Shaping a nanobody against a bacterial glutathione peroxidase

A phenylalanine lay among valines on the strands of the target, a bacterial protein annotated as glutathione peroxidase, with lysines in the neighbouring loop and a histidine on a nearby strand. The binder facing this site was a nanobody. All structures and binding effects described here are computed estimates, which only experiments could confirm.

Target sequence: MNEASKTMSDQFPDRLSVNPSSPYYNEEILARDVGIRFKGVEKTNVEEYCISEGWVRVTAGNAKDRFGNPLTIKVHGPVEPYFRDKAAS

Starting nanobody: EVQLVESGGRLVRTGGSLRLSCAASGDISSLAEVGWFRQAPGKEREVVAEIDVSDGRTWHADFVKGRFTISRDNAKNTVYLQMNSLKPEDTAVYYCAADDDPSSPVFNFHWGQGTQVTVSS

The predicted pose of the binder on its target:
């Protein structure tokens, strides 16, 4: 009866952001060394993801909008978050 | 060192058609995944369409489905955006962007300077 503590090992939110100003910021999850696979390839410069809509948000190189803020874009494809402390090998 | 050059943007009337081109300069092997984006004044830059040039898989935003088509000419290392049934709300600067190594753990997007499309009533 006391085995329920580990049934939540895949509890990633549908949407997660590293931006503290975002409503999707989650400090507890982010503290666990989160990795993102996008189209089967780990990507390390992801600002935000959404699994159900199938995108990641990334900074668009050195591009700026016309107000000088860093430009971010959504890139569409399958998204798979994981905890690196549980990665194979 | 990869440079992207957009062309084809101009003034067109509502209902008209226009084809945008995005040609890679420099190392042509870097044009692996390409997208078209647009930005209207006062609005966020938004993705219009994407193509994985290695396998031909495409994606189009709902607001352009049935009207815009992304394609690639492998011989010319060029990506196109065919825009049909143009509306005034399609007025924007259109940008192409490419990730130069889709197997890299780091997205490294290269952007063109943009081409202005203006749709008049």
């Amino acid at each position: 009866m006391n085995e329920a503590s580990k049934t939540m090992s895949d509890q990633f939110p549908d949407r997660l952001s590293v931006n503290p100003s975002s409503p999707y910021y989650n400090e507890e999850i982010l503290a666990r060394d989160v990795g993102i696979r996008f189209k089967g390839v780990e990507k390390t410069n992801v600002e935000e993801y959404c699994i159900s809509e199938g995108w990641v948000r990334v900074t668009a190189g050195n591009a700026k909008d016309r107000f000088g803020n860093p430009l971010t874009i959504k890139v569409h494809g399958p998204v798979e978050p994981y905890f690196r402390d549980k990665a194979a090998s | 060192e990869v440079q992207l050059v957009e062309s084809g943007g101009r003034l067109v009337r509502t209902g008209g058609s226009l084809r945008l081109s995005c040609a890679a300069s420099g190392d042509i092997s870097s044009l692996a995944e390409v997208g078209w984006f647009r930005q209207a004044p006062g609005k966020e830059r938004e993705v219009v369409a994407e193509i994985d040039v290695s396998d031909g898989r495409t994606w189009h935003a709902d607001f352009v489905k049935g009207r815009f088509t992304i394609s690639r000419d492998n011989a010319k290392n060029t990506v196109y955006l065919q825009m049909n049934s143009l509306k005034p709300e399609d007025t924007a600067v259109y940008y192409c962007a490419a990730d130069d190594d889709p197997s890299s753990p780091v997205f490294n997007f290269h952007w063109g300077q943009g081409t202005q499309v203006t749709v008049s009533s």

Numbering runs sequentially along each chain and follows no antibody scheme. Each variant was made from the reference, meaning the best design so far, and compared with it.

The first variant, A32G/V34I, changed two residues in the binder's CDR1, neither in steady contact with the target. The A32G/V34I form was predicted to perform on a par with the reference, and was not kept. The new residues made no lasting contact either, and although the binder's framework R45 now rested against target I73, this brought no evident benefit.

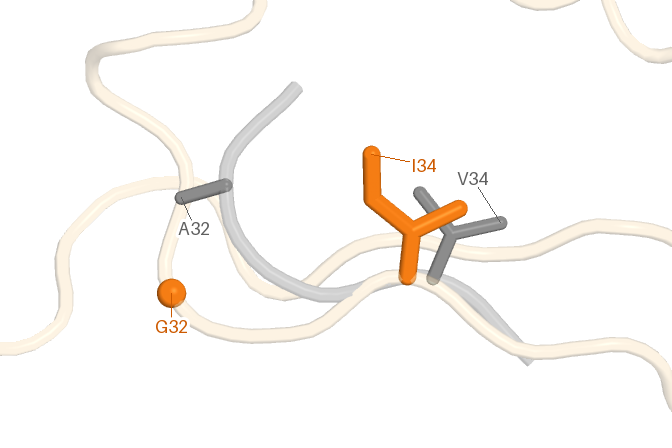
A32G/V34I, with old side chains gray and new ones orange; target residues, blue in close-ups, are too distant to be drawn here. Each close-up shows one of several predicted models, with close polar atoms joined by dashes; a bond that most other predictions lack is treated as absent in the text.

In W59T/P105Y, the binder's CDR2 residue W59 had lain against target H76, and its CDR3 residue P105 had made backbone hydrogen bonds with target T44. There was reason to expect that the pair made binding weaker. The variant could not be placed reliably on the target. Loss of the ring beside the histidine or crowding by tyrosine could have been responsible.

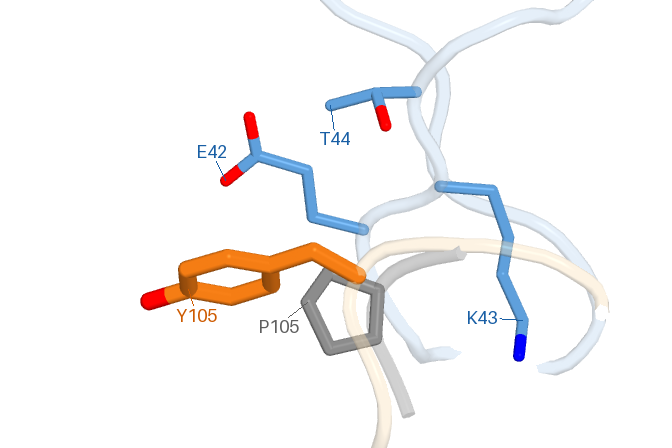
P105Y beside target E42, K43 and T44.

F107T/F109W altered both phenylalanines of CDR3. Binder F107 had nestled among target F38, K43, N45, V56 and V58, while binder F109 had covered target V58, I73 and V75. With these mutations in place, predicted binding was weaker than for the reference. No dependable model of the complex emerged. Threonine was probably too small and polar for this largely hydrophobic patch, and tryptophan may have been too bulky.

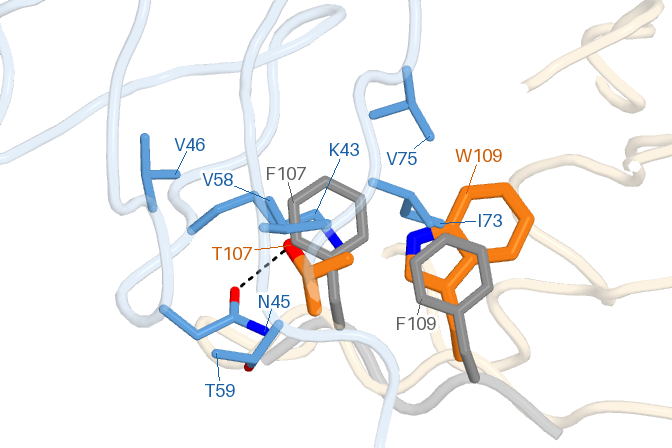
F107T/F109W with target K43, N45, V46, V58, T59, I73 and V75.

P105N/V106S replaced the binder proline bonded to target T44 and a valine that only grazed target T44 and N45. The prediction placed it level with the reference, which stayed unchanged. Binder N105 kept the backbone bonds and added a hydrogen bond to the backbone of target E42, while S106 remained peripheral. Main-chain bonds can survive a change of side chain, which may explain the tolerance.

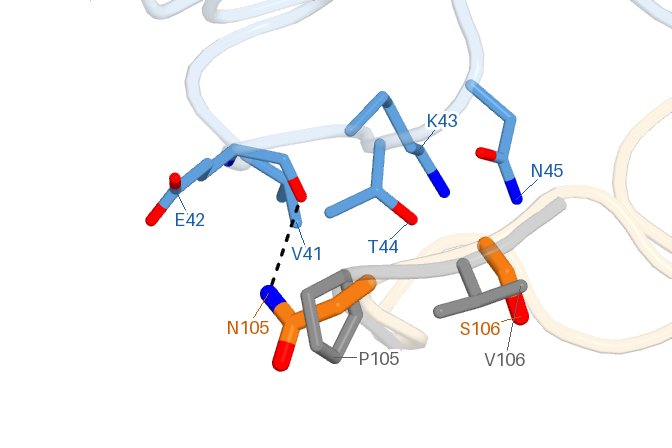
P105N/V106S with target V41, E42, K43, T44 and N45.

In S104E/F109L, binder S104 had bonded through its backbone to target K43, and binder F109 had sat on target V58, I73 and V75. Against the target, this form was computed to perform worse than the reference. Its position was uncertain. Leucine may have covered the strands less fully than a ring, though the glutamate could also have disturbed the loop.

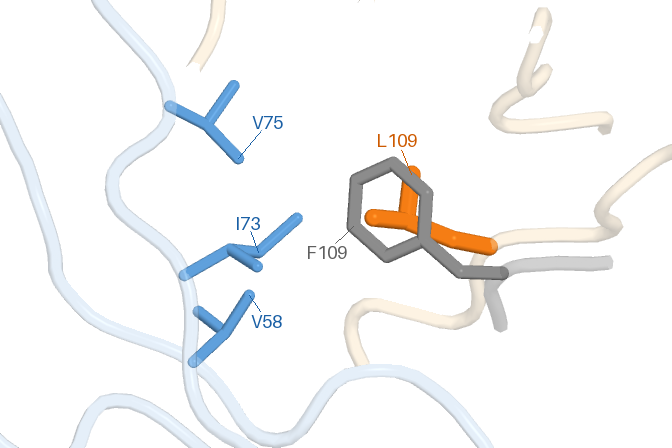
F109L against target V58, I73 and V75.

S104D/F107A changed the same serine together with the binder ring that met target F38, V56 and V58. The calculations gave reason to expect much weaker binding. They yielded no trustworthy arrangement of the two proteins. Alanine leaves only a methyl group, so lost hydrophobic packing was a likely cause, with the aspartate's share unknown.

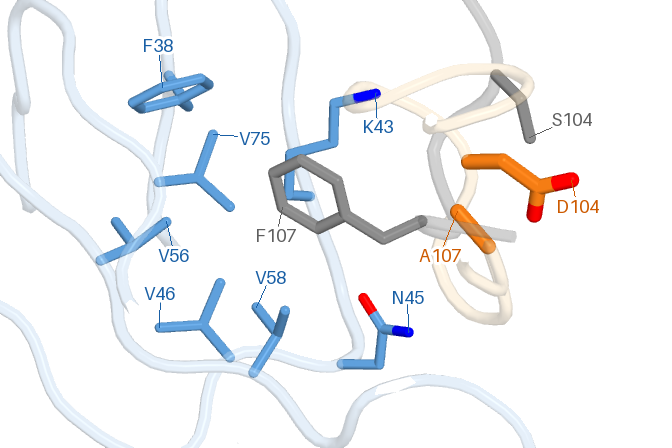
S104D/F107A laid onto the earlier design's pose, with target F38, K43, N45, V46, V56, V58 and V75.

A32G/V53G removed side chains from the binder's CDR1 and CDR2, neither of which had steadily touched the target. With both glycines in place, predicted binding was far stronger, and this variant became the reference. Neither glycine made a steady contact, so direct contacts did not explain the gain. Glycine permits unusual backbone angles and may have let neighbours settle: in the new reference, binder D52 formed a salt bridge with target K39. A32G had made no evident difference alongside V34I, which pointed toward V53G or the combination, but V53G was never tried alone.

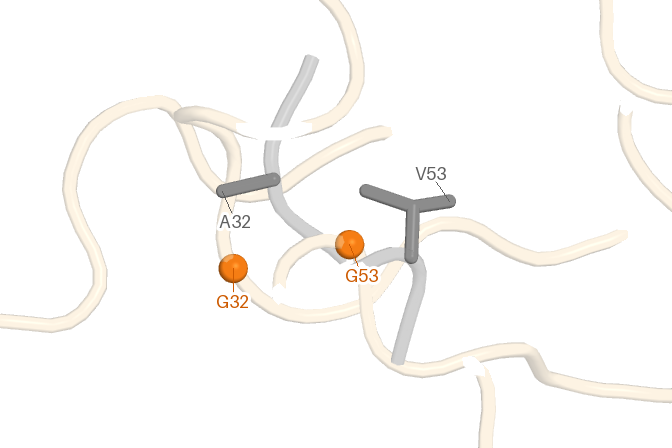
A32G/V53G, with the earlier binder laid onto the variant's pose and no target residue near enough to draw.

D101S/F107L, built on the two glycines, replaced a CDR3 aspartate that brushed target K43 and the phenylalanine seated beside target F38. Computation ranked it below the reference. Binder S101 still brushed the lysine, and L107 reached target F38, K43 and V58 but no longer packed against N45 or V56. Binder F109 also lost target V58, and framework W111 lost a hydrogen bond to the backbone of target A60. The smaller leucine seemed to loosen the surrounding interface.

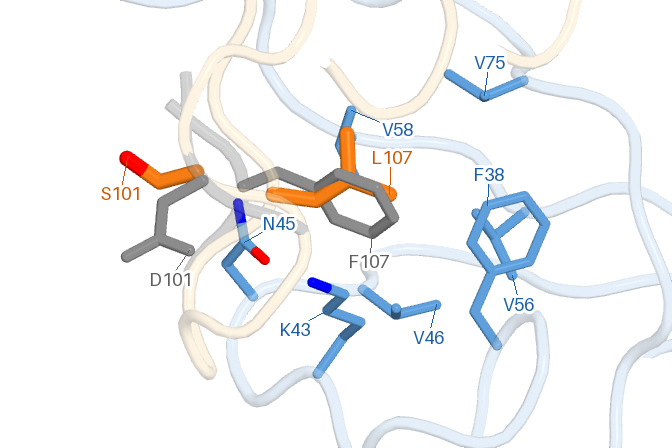
D101S/F107L with target F38, K43, N45, V46, V56, V58 and V75.

R57K/F107Y exchanged a CDR2 arginine that had no steady target contact and added a hydroxyl to the binder ring touching target V56. In the model, this form performed worse than the reference. Binder K57 stayed free. Y107 retained target F38, K43 and V58 but lost V56 and N45, including the backbone hydrogen bond, and binder F109 slipped off target V58. The patch probably had little room for an added polar group.

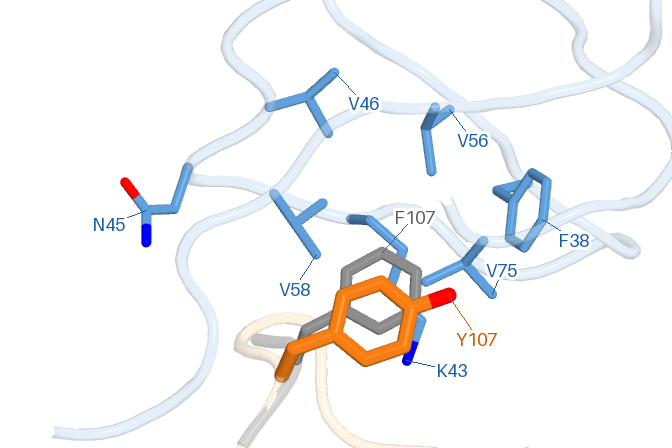
F107Y with target F38, K43, N45, V46, V56, V58 and V75.

D52F/W59S changed two CDR2 residues, the aspartate paired with target K39 and the tryptophan lying on target H76. There was reason to expect that these mutations made binding far weaker. The complex could not be modelled with confidence. Phenylalanine cannot form a salt bridge and serine offers a histidine little surface, so either loss may have mattered.

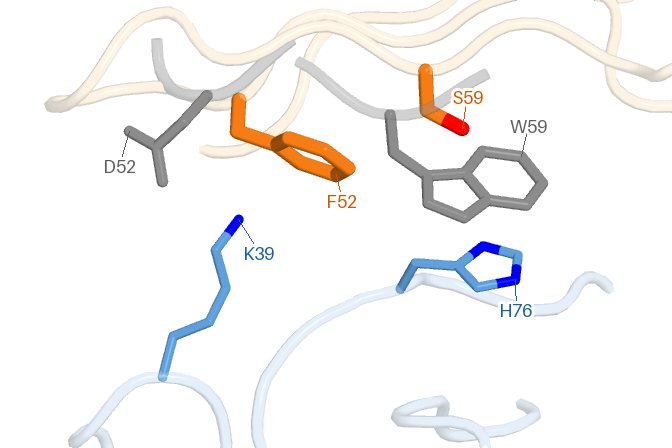
D52F/W59S with target K39 and H76.

In E50T/D99T, the binder's CDR2 residue E50 had packed against target V75 and H76 and hydrogen-bonded to both the backbone and side chain of that histidine. Binder D99 had only skimmed target K43. With the threonines in place, modelled binding was much weaker than for the reference. Neither held a target contact. Threonine was probably too short to reach the histidine, although an effect of D99T on the shape of CDR3 could not be excluded.

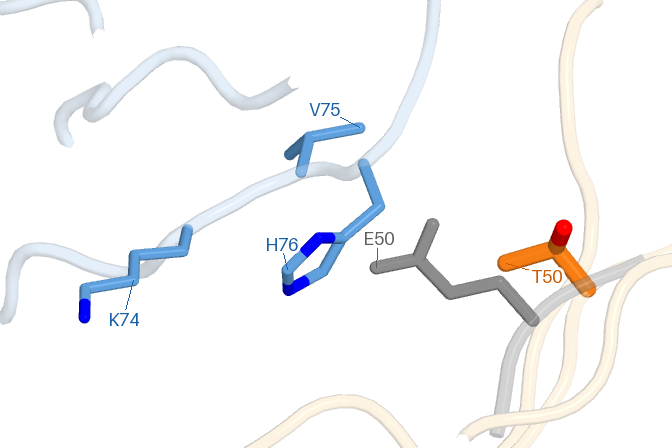
E50T with target K74, V75 and H76.

R57T/F107L again changed the binder's free arginine and the ring packed between target F38 and the valines. The prediction placed it below the reference. Binder T57 found no steady partner, and L107 gave up packing on target N45 and V56. Binder F109 and W111 lost the same contacts as in D101S/F107L. This repetition with a different second mutation implicated the leucine.

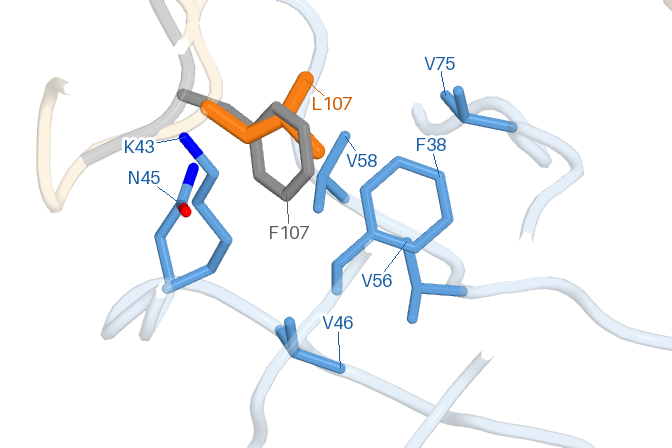
F107L with target F38, K43, N45, V46, V56, V58 and V75.

E50Y/F107D replaced the binder's hydrogen-bonding partner for target H76 and its ring against target F38. This form was predicted to perform far worse than the reference. No reliable binding geometry was found. Burying an aspartate among hydrophobic side chains is costly, and tyrosine was unlikely to reproduce the glutamate's bonds, so both may have contributed.

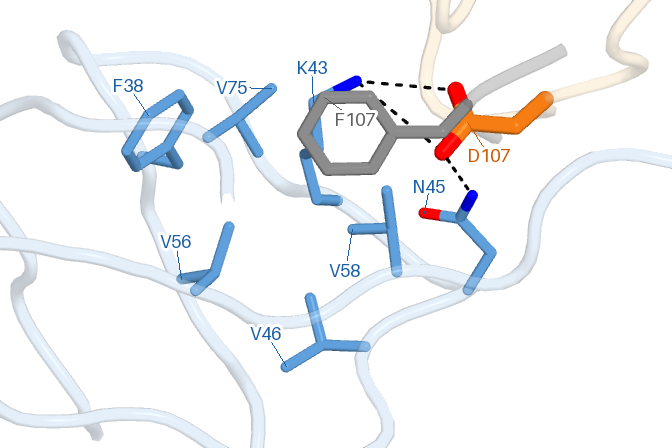
F107D with target F38, K43, N45, V46, V56, V58 and V75.

E50K/F109V reversed the binder's charge next to target H76 and shrank the side chain covering target V58, I73 and V75. Much weaker binding was to be expected from the model, in which the nanobody shifted. Binder K50 bonded to the backbone of target T72 but lay near the target's own positively charged R57, and V109 touched target A60 and I73. Binder E33 traded its salt bridge with target K39 and its packing on V75 for contacts with target K74, while framework F37 left target I73. Charge repulsion and reduced packing plausibly outweighed the new bonds.

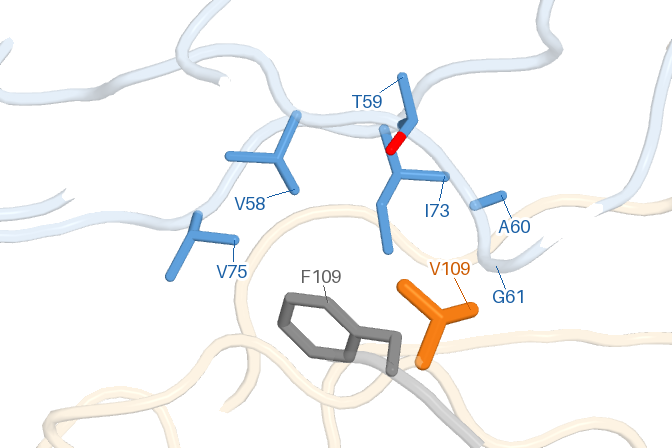
F109V with target V58, T59, A60, G61, I73 and V75.

P105D/F107L changed the binder proline bonded to target T44 and the phenylalanine that reached target V56. With this pair in place, computed binding was weaker than for the reference. Binder D105 kept the backbone bonds and also packed against target T44. L107 touched target V75 but missed V56, and binder F109 and W111 again lost contacts with target V58 and A60 respectively. The leucine was once more the likelier cause.

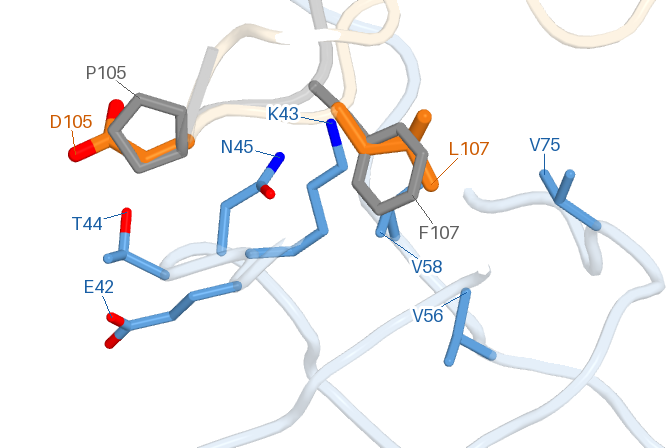
P105D/F107L with target E42, K43, T44, N45, V56, V58 and V75.

R57S/P105D combined the same change beside target T44 with replacement of the binder arginine that lacked a steady contact. The prediction ranked it above the reference, and it was kept. Binder S57 lightly touched target K39, and D105 added packing on target T44 to the backbone bonds, although binder F107 stopped packing against target N45. Both mutations made the binder more negative, which may have suited a target loop bearing K39 and K43. Neither was tested alone.

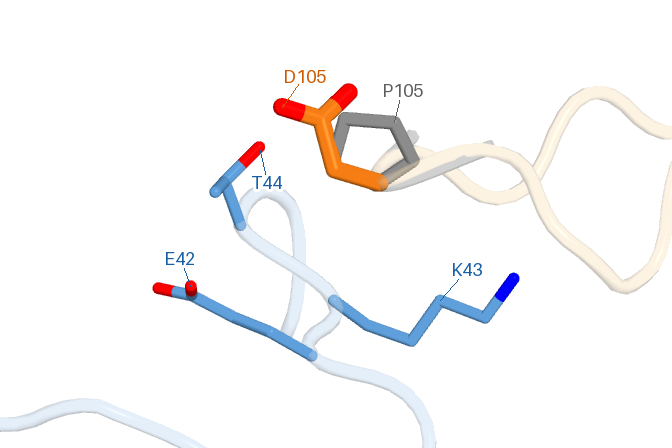
P105D beside target E42, K43 and T44.

The best design overall carried A32G/V53G/R57S/P105D. It was predicted to bind far better than the start, with a confidently modelled interface.

Final nanobody: EVQLVESGGRLVRTGGSLRLSCAASGDISSLGEVGWFRQAPGKEREVVAEIDGSDGSTWHADFVKGRFTISRDNAKNTVYLQMNSLKPEDTAVYYCAADDDPSSDVFNFHWGQGTQVTVSS

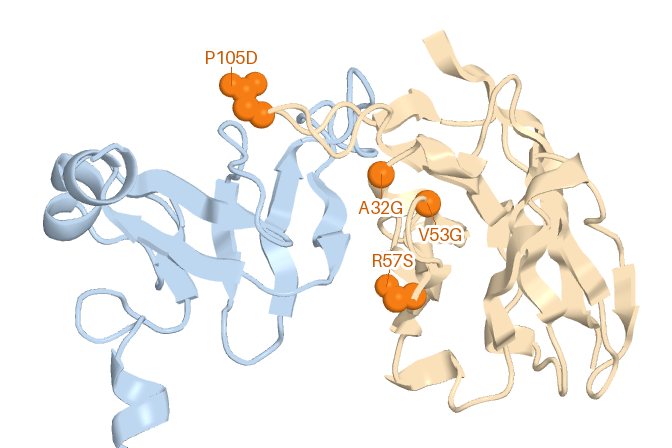
The whole final complex, with the target pale blue, the binder pale orange and side chains that differ from the start as orange spheres.

For this target, the predictions favored phenylalanine at binder positions 107 and 109, covering target F38, V56, V58, I73 and V75, with framework F37 and W111 extending the hydrophobic contact. They also favored glutamate at binder position 50 and tryptophan at 59 against target H76, and the best design held acidic residues at 33 and 52 facing target K39. The CDR3 backbone bonded to target K43, T44 and N45, with proline, asparagine or aspartate all accommodated at binder position 105. Glycines at 32 and 53 were favored as a pair, as was serine at 57 with aspartate at 105.

The predictions argued against smaller, polar or charged replacements at binder position 107, even ones as similar as leucine or tyrosine. They also disfavored variants that resized binder residue 109 or gave up E50, D52 or W59, although each of these changes was seen only alongside a second mutation.